# Fitting an antibody to an acidic patch on a ferredoxin family protein

Exposed carboxylates are well solvated, so a binder that covers them must replace the water it displaces. That is the problem at this site on a ferredoxin family protein from Acidobacteriota, where acidic and hydrophobic side chains share a surface made mostly of loops.

Target: MANPKIPREKVPWFPTVNYDACIHDRECINFCKNNVFDWNEALDVPEVVNPYNCVLGCDACKQICPSEAISFPSREELRAVVRRLSMEHREAGAEDTARP

Starting antibody Fv: VH: QVQLTESGPGLVAPSQSLSITCTVSGFSLTKHWVHWVRQPPGKGLEWLVVIRREGRADYNSALKSRLSISKDNSKSQVFLKMNSLQTDDTAMYYCARGSSMDYWGQGTTLTVSS VL: DIELTQSPATLSVTPGDSVSLSCRASQSVRSSLHWYQQKSHESPRLLIKYASELVSGIPSRFSGSGSGTDFTLSINSVETEDFGMYFCQQHHGHRFTFGGGTKLEIK

Predicted structure:
Amino acid sequence: MANPKIPREKVPWFPTVNYDACIHDRECINFCKNNVFDWNEALDVPEVVNPYNCVLGCDACKQICPSEAISFPSREELRAVVRRLSMEHREAGAEDTARP
Amino acid sequence: QVQLTESGPGLVAPSQSLSITCTVSGFSLTKHWVHWVRQPPGKGLEWLVVIRREGRADYNSALKSRLSISKDNSKSQVFLKMNSLQTDDTAMYYCARGSSMDYWGQGTTLTVSS
Amino acid sequence: DIELTQSPATLSVTPGDSVSLSCRASQSVRSSLHWYQQKSHESPRLLIKYASELVSGIPSRFSGSGSGTDFTLSINSVETEDFGMYFCQQHHGHRFTFGGGTKLEIK
Repeated sequence: MANPKIPREKVPWFPTVNYDACIHDRECINFCKNNVFDWNEALDVPEVVNPYNCVLGCDACKQICPSEAISFPSREELRAVVRRLSMEHREAGAEDTARP
Repeated sequence: QVQLTESGPGLVAPSQSLSITCTVSGFSLTKHWVHWVRQPPGKGLEWLVVIRREGRADYNSALKSRLSISKDNSKSQVFLKMNSLQTDDTAMYYCARGSSMDYWGQGTTLTVSS
Repeated sequence: DIELTQSPATLSVTPGDSVSLSCRASQSVRSSLHWYQQKSHESPRLLIKYASELVSGIPSRFSGSGSGTDFTLSINSVETEDFGMYFCQQHHGHRFTFGGGTKLEIK
């Protein structure tokens, strides 16, 4: 198990929508069971409203988007960020955490 | 108070070019798509072209060689140009907003006749 | 391009009848299918978006159903103001297509 003290909000893993490529088909909203997206009725587009509901490493909405309008950081970038934050947490002191 | 209004020349001779303008209000061209759609007298709707928020355009493949679209976001205007007009280009020309075309203009009639 | 086939071409009915209009796509458009009404000498009006979502201000006697390739617009108890043309339209791609239309006329 990774370090449980790293808040999800410190890990920038979530989708980004390219609004010029997006064809407004709502597939991402209908697919994602974690409510990462919501539909903006005024603009008729998806918005990432709950980025931190996105499961770390999940990019399934990118795979289902028929216009390839969704992007994520690379998995290498994700691993590097998690590794760096894990090291920073250990340097801040183990006494600040309840070790399992 | 979303509104779209088409304006154009009305009557044009064959082989000339069409230039028509869609003037919009109540929304921003930086946030919404605009389409051109035409309808020949007594016939159905034919999609021509869309211009997207940041300027990407996608054209009806059968008409692509004769069409161009542009816009001026600050003037809230979308421009359609169509070259080499023939009599079968006679139609009502509409502009419409968004991927679901939730608002339409009243249309402007183009008659191509000698 | 994705072709949309509407049937019937003409539907003659008496006010109060309930009717269904068909739109069939040549390949799946999932739910990216919209319905429009056009009365004589008027611009088209959006009725249903994304197959089944009734647009605000449209009477509840209109409803839409379907996904993929087969779609239906239903009118429960047709009223005199409903006579006119009905078009489906898809945007499951970068290009848009309309169906050929169904004329709803008084019997």

HC and LC mark heavy- and light-chain residues, numbered sequentially along each chain; unmarked residues belong to the target. Every structure, and every gain, loss or tie, is a computational estimate rather than a measurement. Each candidate is built on the running best and compared with it.

## Around the aspartates and I23

HC E54 makes a backbone hydrogen bond to D20 but brings a like charge close, while HC S100 hydrogen-bonds to D44. What does HC E54→S/S100→K do?

Result: Predicted affinity is higher, and this candidate becomes the running best. HC S54 hydrogen-bonds to D20 and HC K100 forms a salt bridge with D44. Removing repulsion and adding attraction may both help.

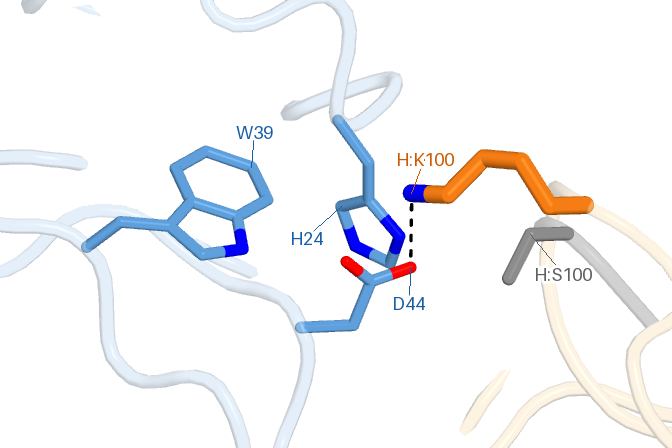
HC S100→K beside target H24, W39 and D44, with the old side chain gray, the new one orange and target residues blue. Throughout, dashed lines are the polar contacts of just the one model drawn; only those that persist from model to model count as bonds in the text.

HC R53 grazes Y19 and V45, and LC H94 grazes I23 and S67. How does HC R53→I/LC H94→D fare?

Result: Predicted affinity is about the same, so neither swap is kept. Neither new residue holds a steady contact, suggesting that the old ones contribute little here.

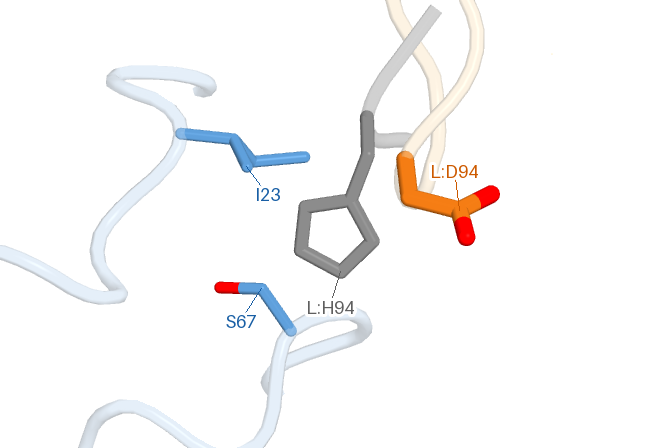
LC H94→D with target I23 and S67.

What about LC H94→N alone, at that same light contact with I23 and S67?

Result: The predicted effect is neutral, and histidine stays. Asparagine merely brushes the same two residues.

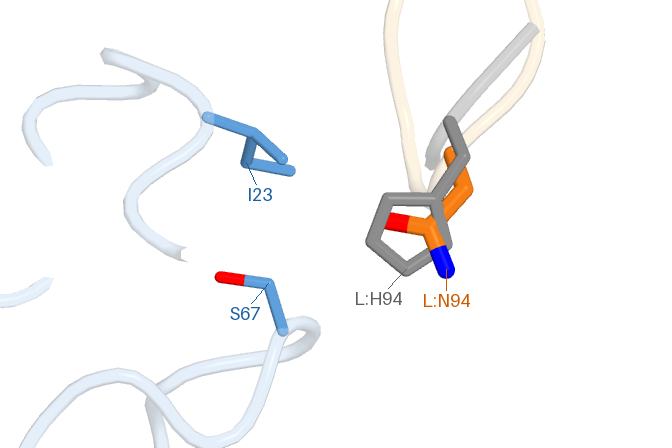
LC H94→N with target I23 and S67.

HC H32 lies just within reach of A42 and L43. What follows from HC H32→W?

Result: No real change in affinity is expected, and the swap is dropped. Tryptophan packs against L43 and D44, but these extra contacts bring no evident benefit.

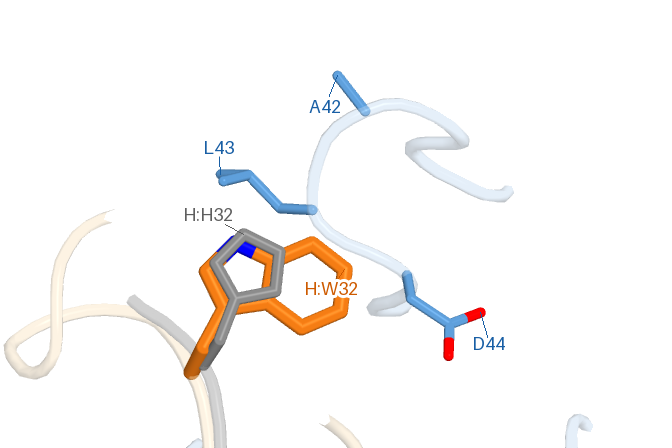
HC H32→W with target A42, L43 and D44.

Both histidines still touch the target only lightly. How does HC H32→L/LC H94→Y compare?

Result: This is a better predicted binder and the new running best. HC L32 packs against L43. LC Y94 rests on A21, I23 and S67 and hydrogen-bonds to the A21 backbone. Closer packing at either site could explain the gain.

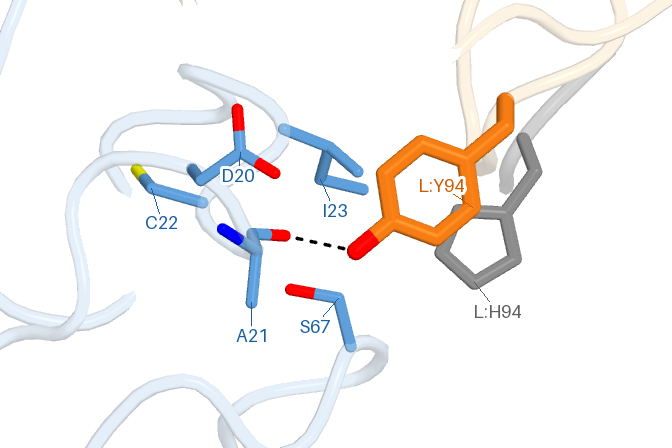
LC H94→Y with target D20, A21, C22, I23 and S67.

## Across the heavy- and light-chain loops

HC S54 hydrogen-bonds to D20, and LC H92 lies against P66. What is the effect of HC S54→R/LC H92→F?

Result: Predicted affinity is far lower, and both swaps are discarded. LC F92 still meets P66, but HC R54 packs on D20 without serine's hydrogen bonds, and LC H91 loses its bond to the H24 backbone. Opposite charge may not compensate for poorer geometry.

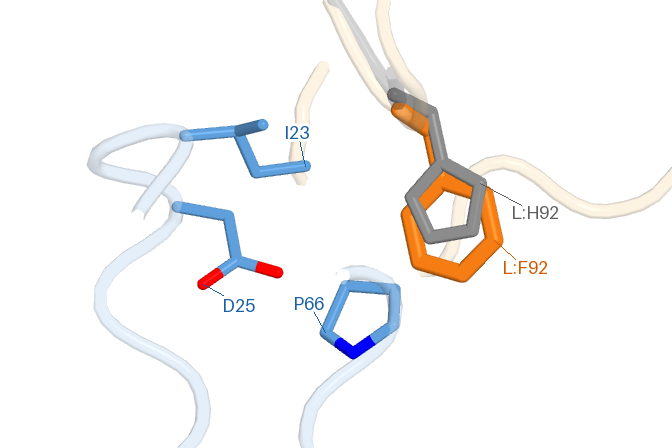
LC H92→F with target I23, D25 and P66.

HC L32 contacts L43, and LC E53 forms a salt bridge with R26. What happens with HC L32→D/LC E53→Q?

Result: The predicted effect is strongly negative, so the running best stands. The complex cannot be modelled with confidence, leaving the new contacts unknown. Placing an acid beside leucine and neutralizing a salt-bridge partner are both plausible costs.

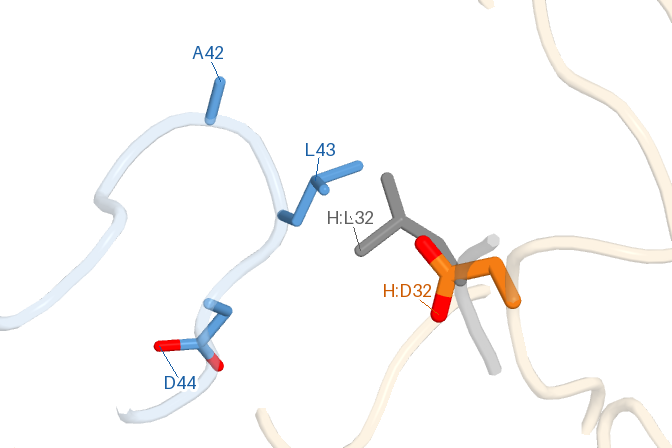
HC L32→D with target A42, L43 and D44.

LC R30 pairs with E27 and hydrogen-bonds to the I64 backbone; LC Y94 bonds to the A21 backbone and packs around I23. How does LC R30→Y/Y94→F do?

Result: It is a poorer predicted binder and is set aside. LC Y30 only packs on E27, while LC F94 retains A21 and I23 packing but lacks the hydrogen-bonding hydroxyl. Lost polar contacts at either position may be responsible.

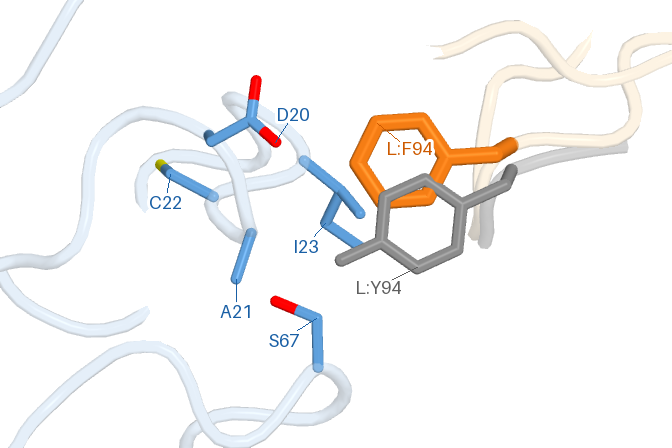
LC Y94→F with target D20, A21, C22, I23 and S67.

## CDR-H3 and its neighbors

HC G98 has no lasting contact with the target. What does HC G98→K change?

Result: This swap is expected to enhance affinity greatly and joins the running best. HC K98 forms a salt bridge with E41, hydrogen-bonds to its backbone and packs against D44. HC K100 now reaches E41 too. Pairing these acids with lysines apparently outweighs a lost bond from HC S99 to D44 and the approach of acidic HC D102 to E41.

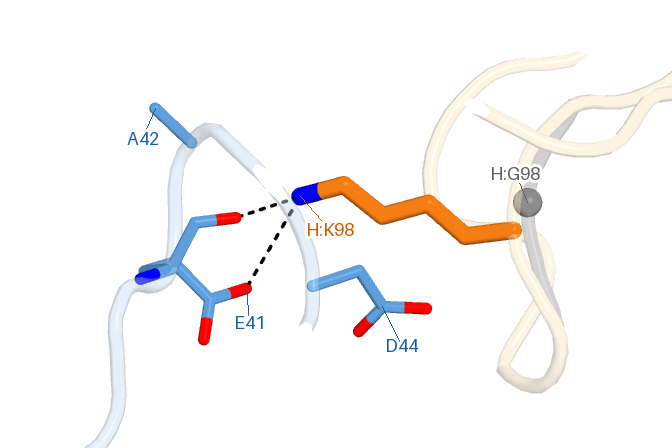
HC G98→K with target E41, A42 and D44.

HC K100 bridges E41 and D44, while LC Y94 contacts A21, I23 and S67. Where does HC K100→W/LC Y94→W lead?

Result: Predicted affinity is much lower, and the candidate is rejected. HC W100 hydrogen-bonds to and packs on D44, but both salt bridges vanish, as does that of HC K98. LC W94 shifts to I23 and H24, losing the A21 bond. Either lost charge or added bulk could be the cause.

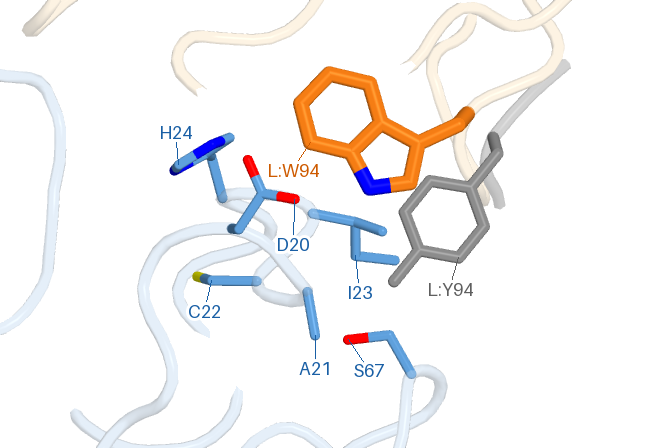
LC Y94→W with target D20, A21, C22, I23, H24 and S67.

## CDR-H2 and the surrounding surface

HC R56 skims D20, and LC H92 packs against P66. What comes of HC R56→K/LC H92→F?

Result: Predicted affinity is essentially unchanged, and neither swap is adopted. Both contacts persist. Since LC F92 is tolerated here, HC S54→R is the likelier cause of the earlier drop.

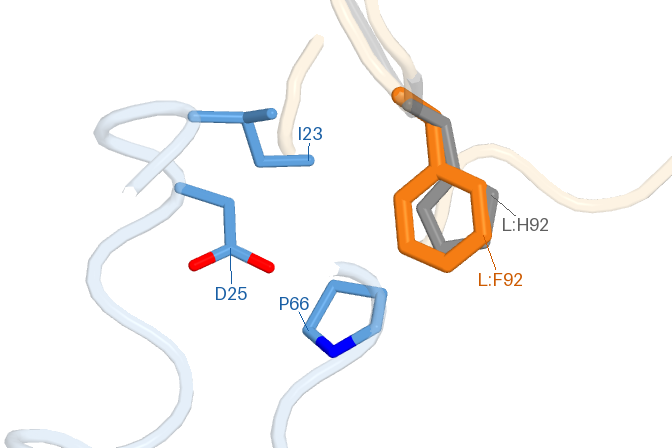
LC H92→F with target I23, D25 and P66.

HC R52 packs against D20 and hydrogen-bonds to its backbone. How does HC R52→Q compare?

Result: The swap is expected to reduce affinity sharply, so arginine stays. Glutamine hardly reaches D20, and HC R53 and HC S54 lose backbone hydrogen bonds to it as well. Arginine's reach and charge probably hold this whole loop against the target.

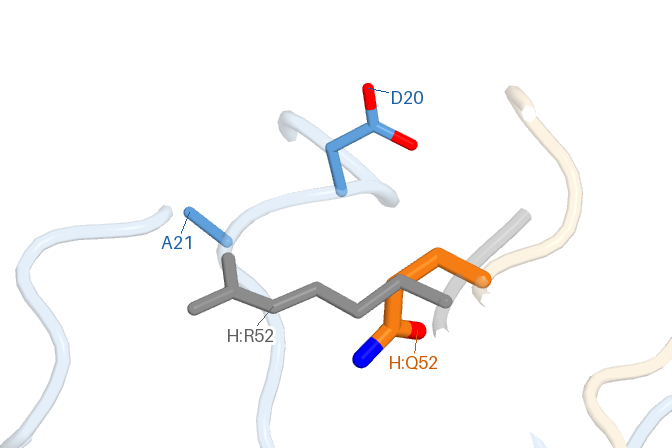
HC R52→Q with target D20 and A21.

LC V55 makes no consistent target contact. What does LC V55→A do?

Result: The predicted effect is negligible, and valine remains. Alanine makes no steady contact either.

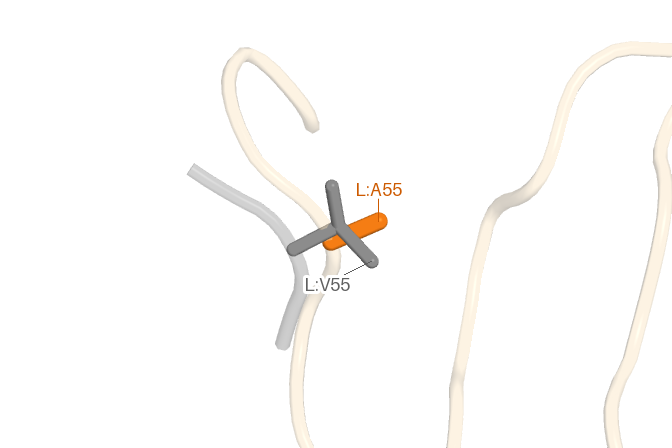
LC V55→A, with no target residue near enough to draw.

## On either side of H24

HC W33 packs on C22 and H24, while LC Y50 packs on D25 and R26 and hydrogen-bonds to the H24 backbone. How does HC W33→Q/LC Y50→Q fare?

Result: Predicted affinity is lower, and both rings stay. HC Q33 keeps H24 and bonds to D44 but loses C22; LC Q50 keeps only R26. HC R52 also lets go of D20. The aromatics likely supply a fit that flexible amides cannot.

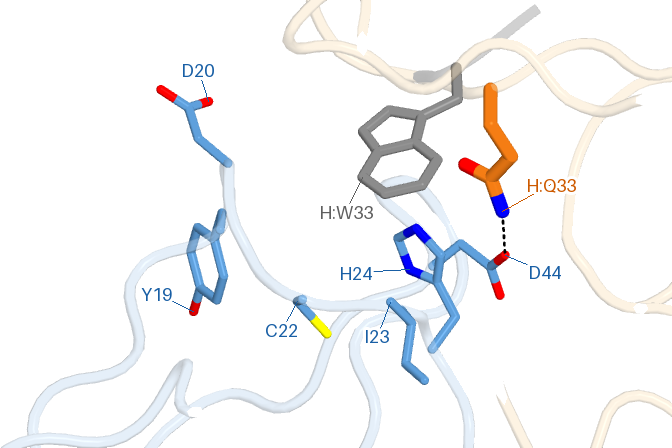
HC W33→Q with target Y19, D20, C22, I23, H24 and D44.

HC S99 touches and hydrogen-bonds to H24, whose backbone LC Y50 also binds. What about HC S99→A/LC Y50→L?

Result: The predicted effect is negative, leaving the running best in place. Both new residues preserve the packing, but both hydroxyl bonds to H24 disappear. New hydrogen bonds, from HC A99's backbone to D44 and from HC K100 to the H24 backbone, seem not to compensate.

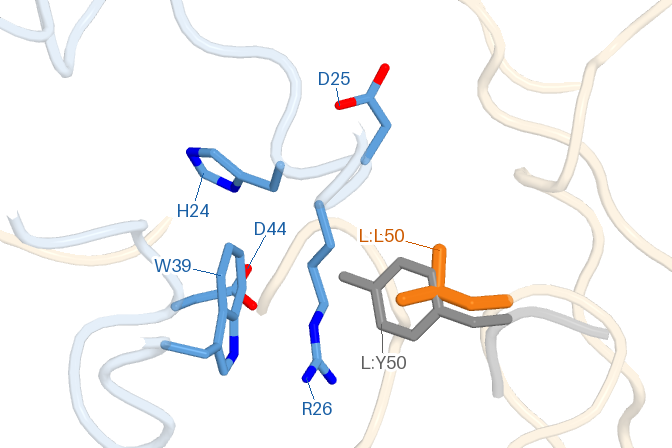
LC Y50→L with target H24, D25, R26, W39 and D44.

## What this target wants

The best design carries HC H32→L/E54→S/G98→K/S100→K/LC H94→Y. It is a far better predicted binder than the start, with a confidently modelled interface.

Final sequence: VH: QVQLTESGPGLVAPSQSLSITCTVSGFSLTKLWVHWVRQPPGKGLEWLVVIRRSGRADYNSALKSRLSISKDNSKSQVFLKMNSLQTDDTAMYYCARKSKMDYWGQGTTLTVSS VL: DIELTQSPATLSVTPGDSVSLSCRASQSVRSSLHWYQQKSHESPRLLIKYASELVSGIPSRFSGSGSGTDFTLSINSVETEDFGMYFCQQHHGYRFTFGGGTKLEIK

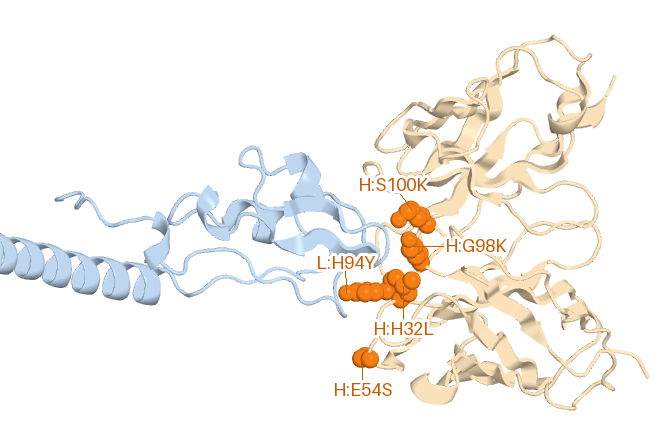
The final complex, with the target pale blue, the binder pale orange and side chains that differ from the start as orange spheres.

The predictions favor positive charge facing the acids: lysines at HC 98 and HC 100 for E41 and D44, and arginine at HC 52 for D20. The evidence is clearest at HC 98 and HC 52, where single swaps isolate the effect. At HC 54, a small hydrogen-bonding serine appears to suit D20 better than glutamate or arginine.

Paired swaps suggest keeping leucine at HC 32 against L43, tryptophan at HC 33 against C22 and H24, and hydroxyls at HC 99, LC 50 and LC 94, the last two on tyrosine rings. They also support LC R30 beside E27 and LC E53 opposite R26.

HC 53, HC 56, LC 55 and LC 92 tolerate the swaps tried. Elsewhere, the predictions argue against placing acids near the target's carboxylates, giving up salt bridges, and trading well-placed hydrogen bonds for packing alone.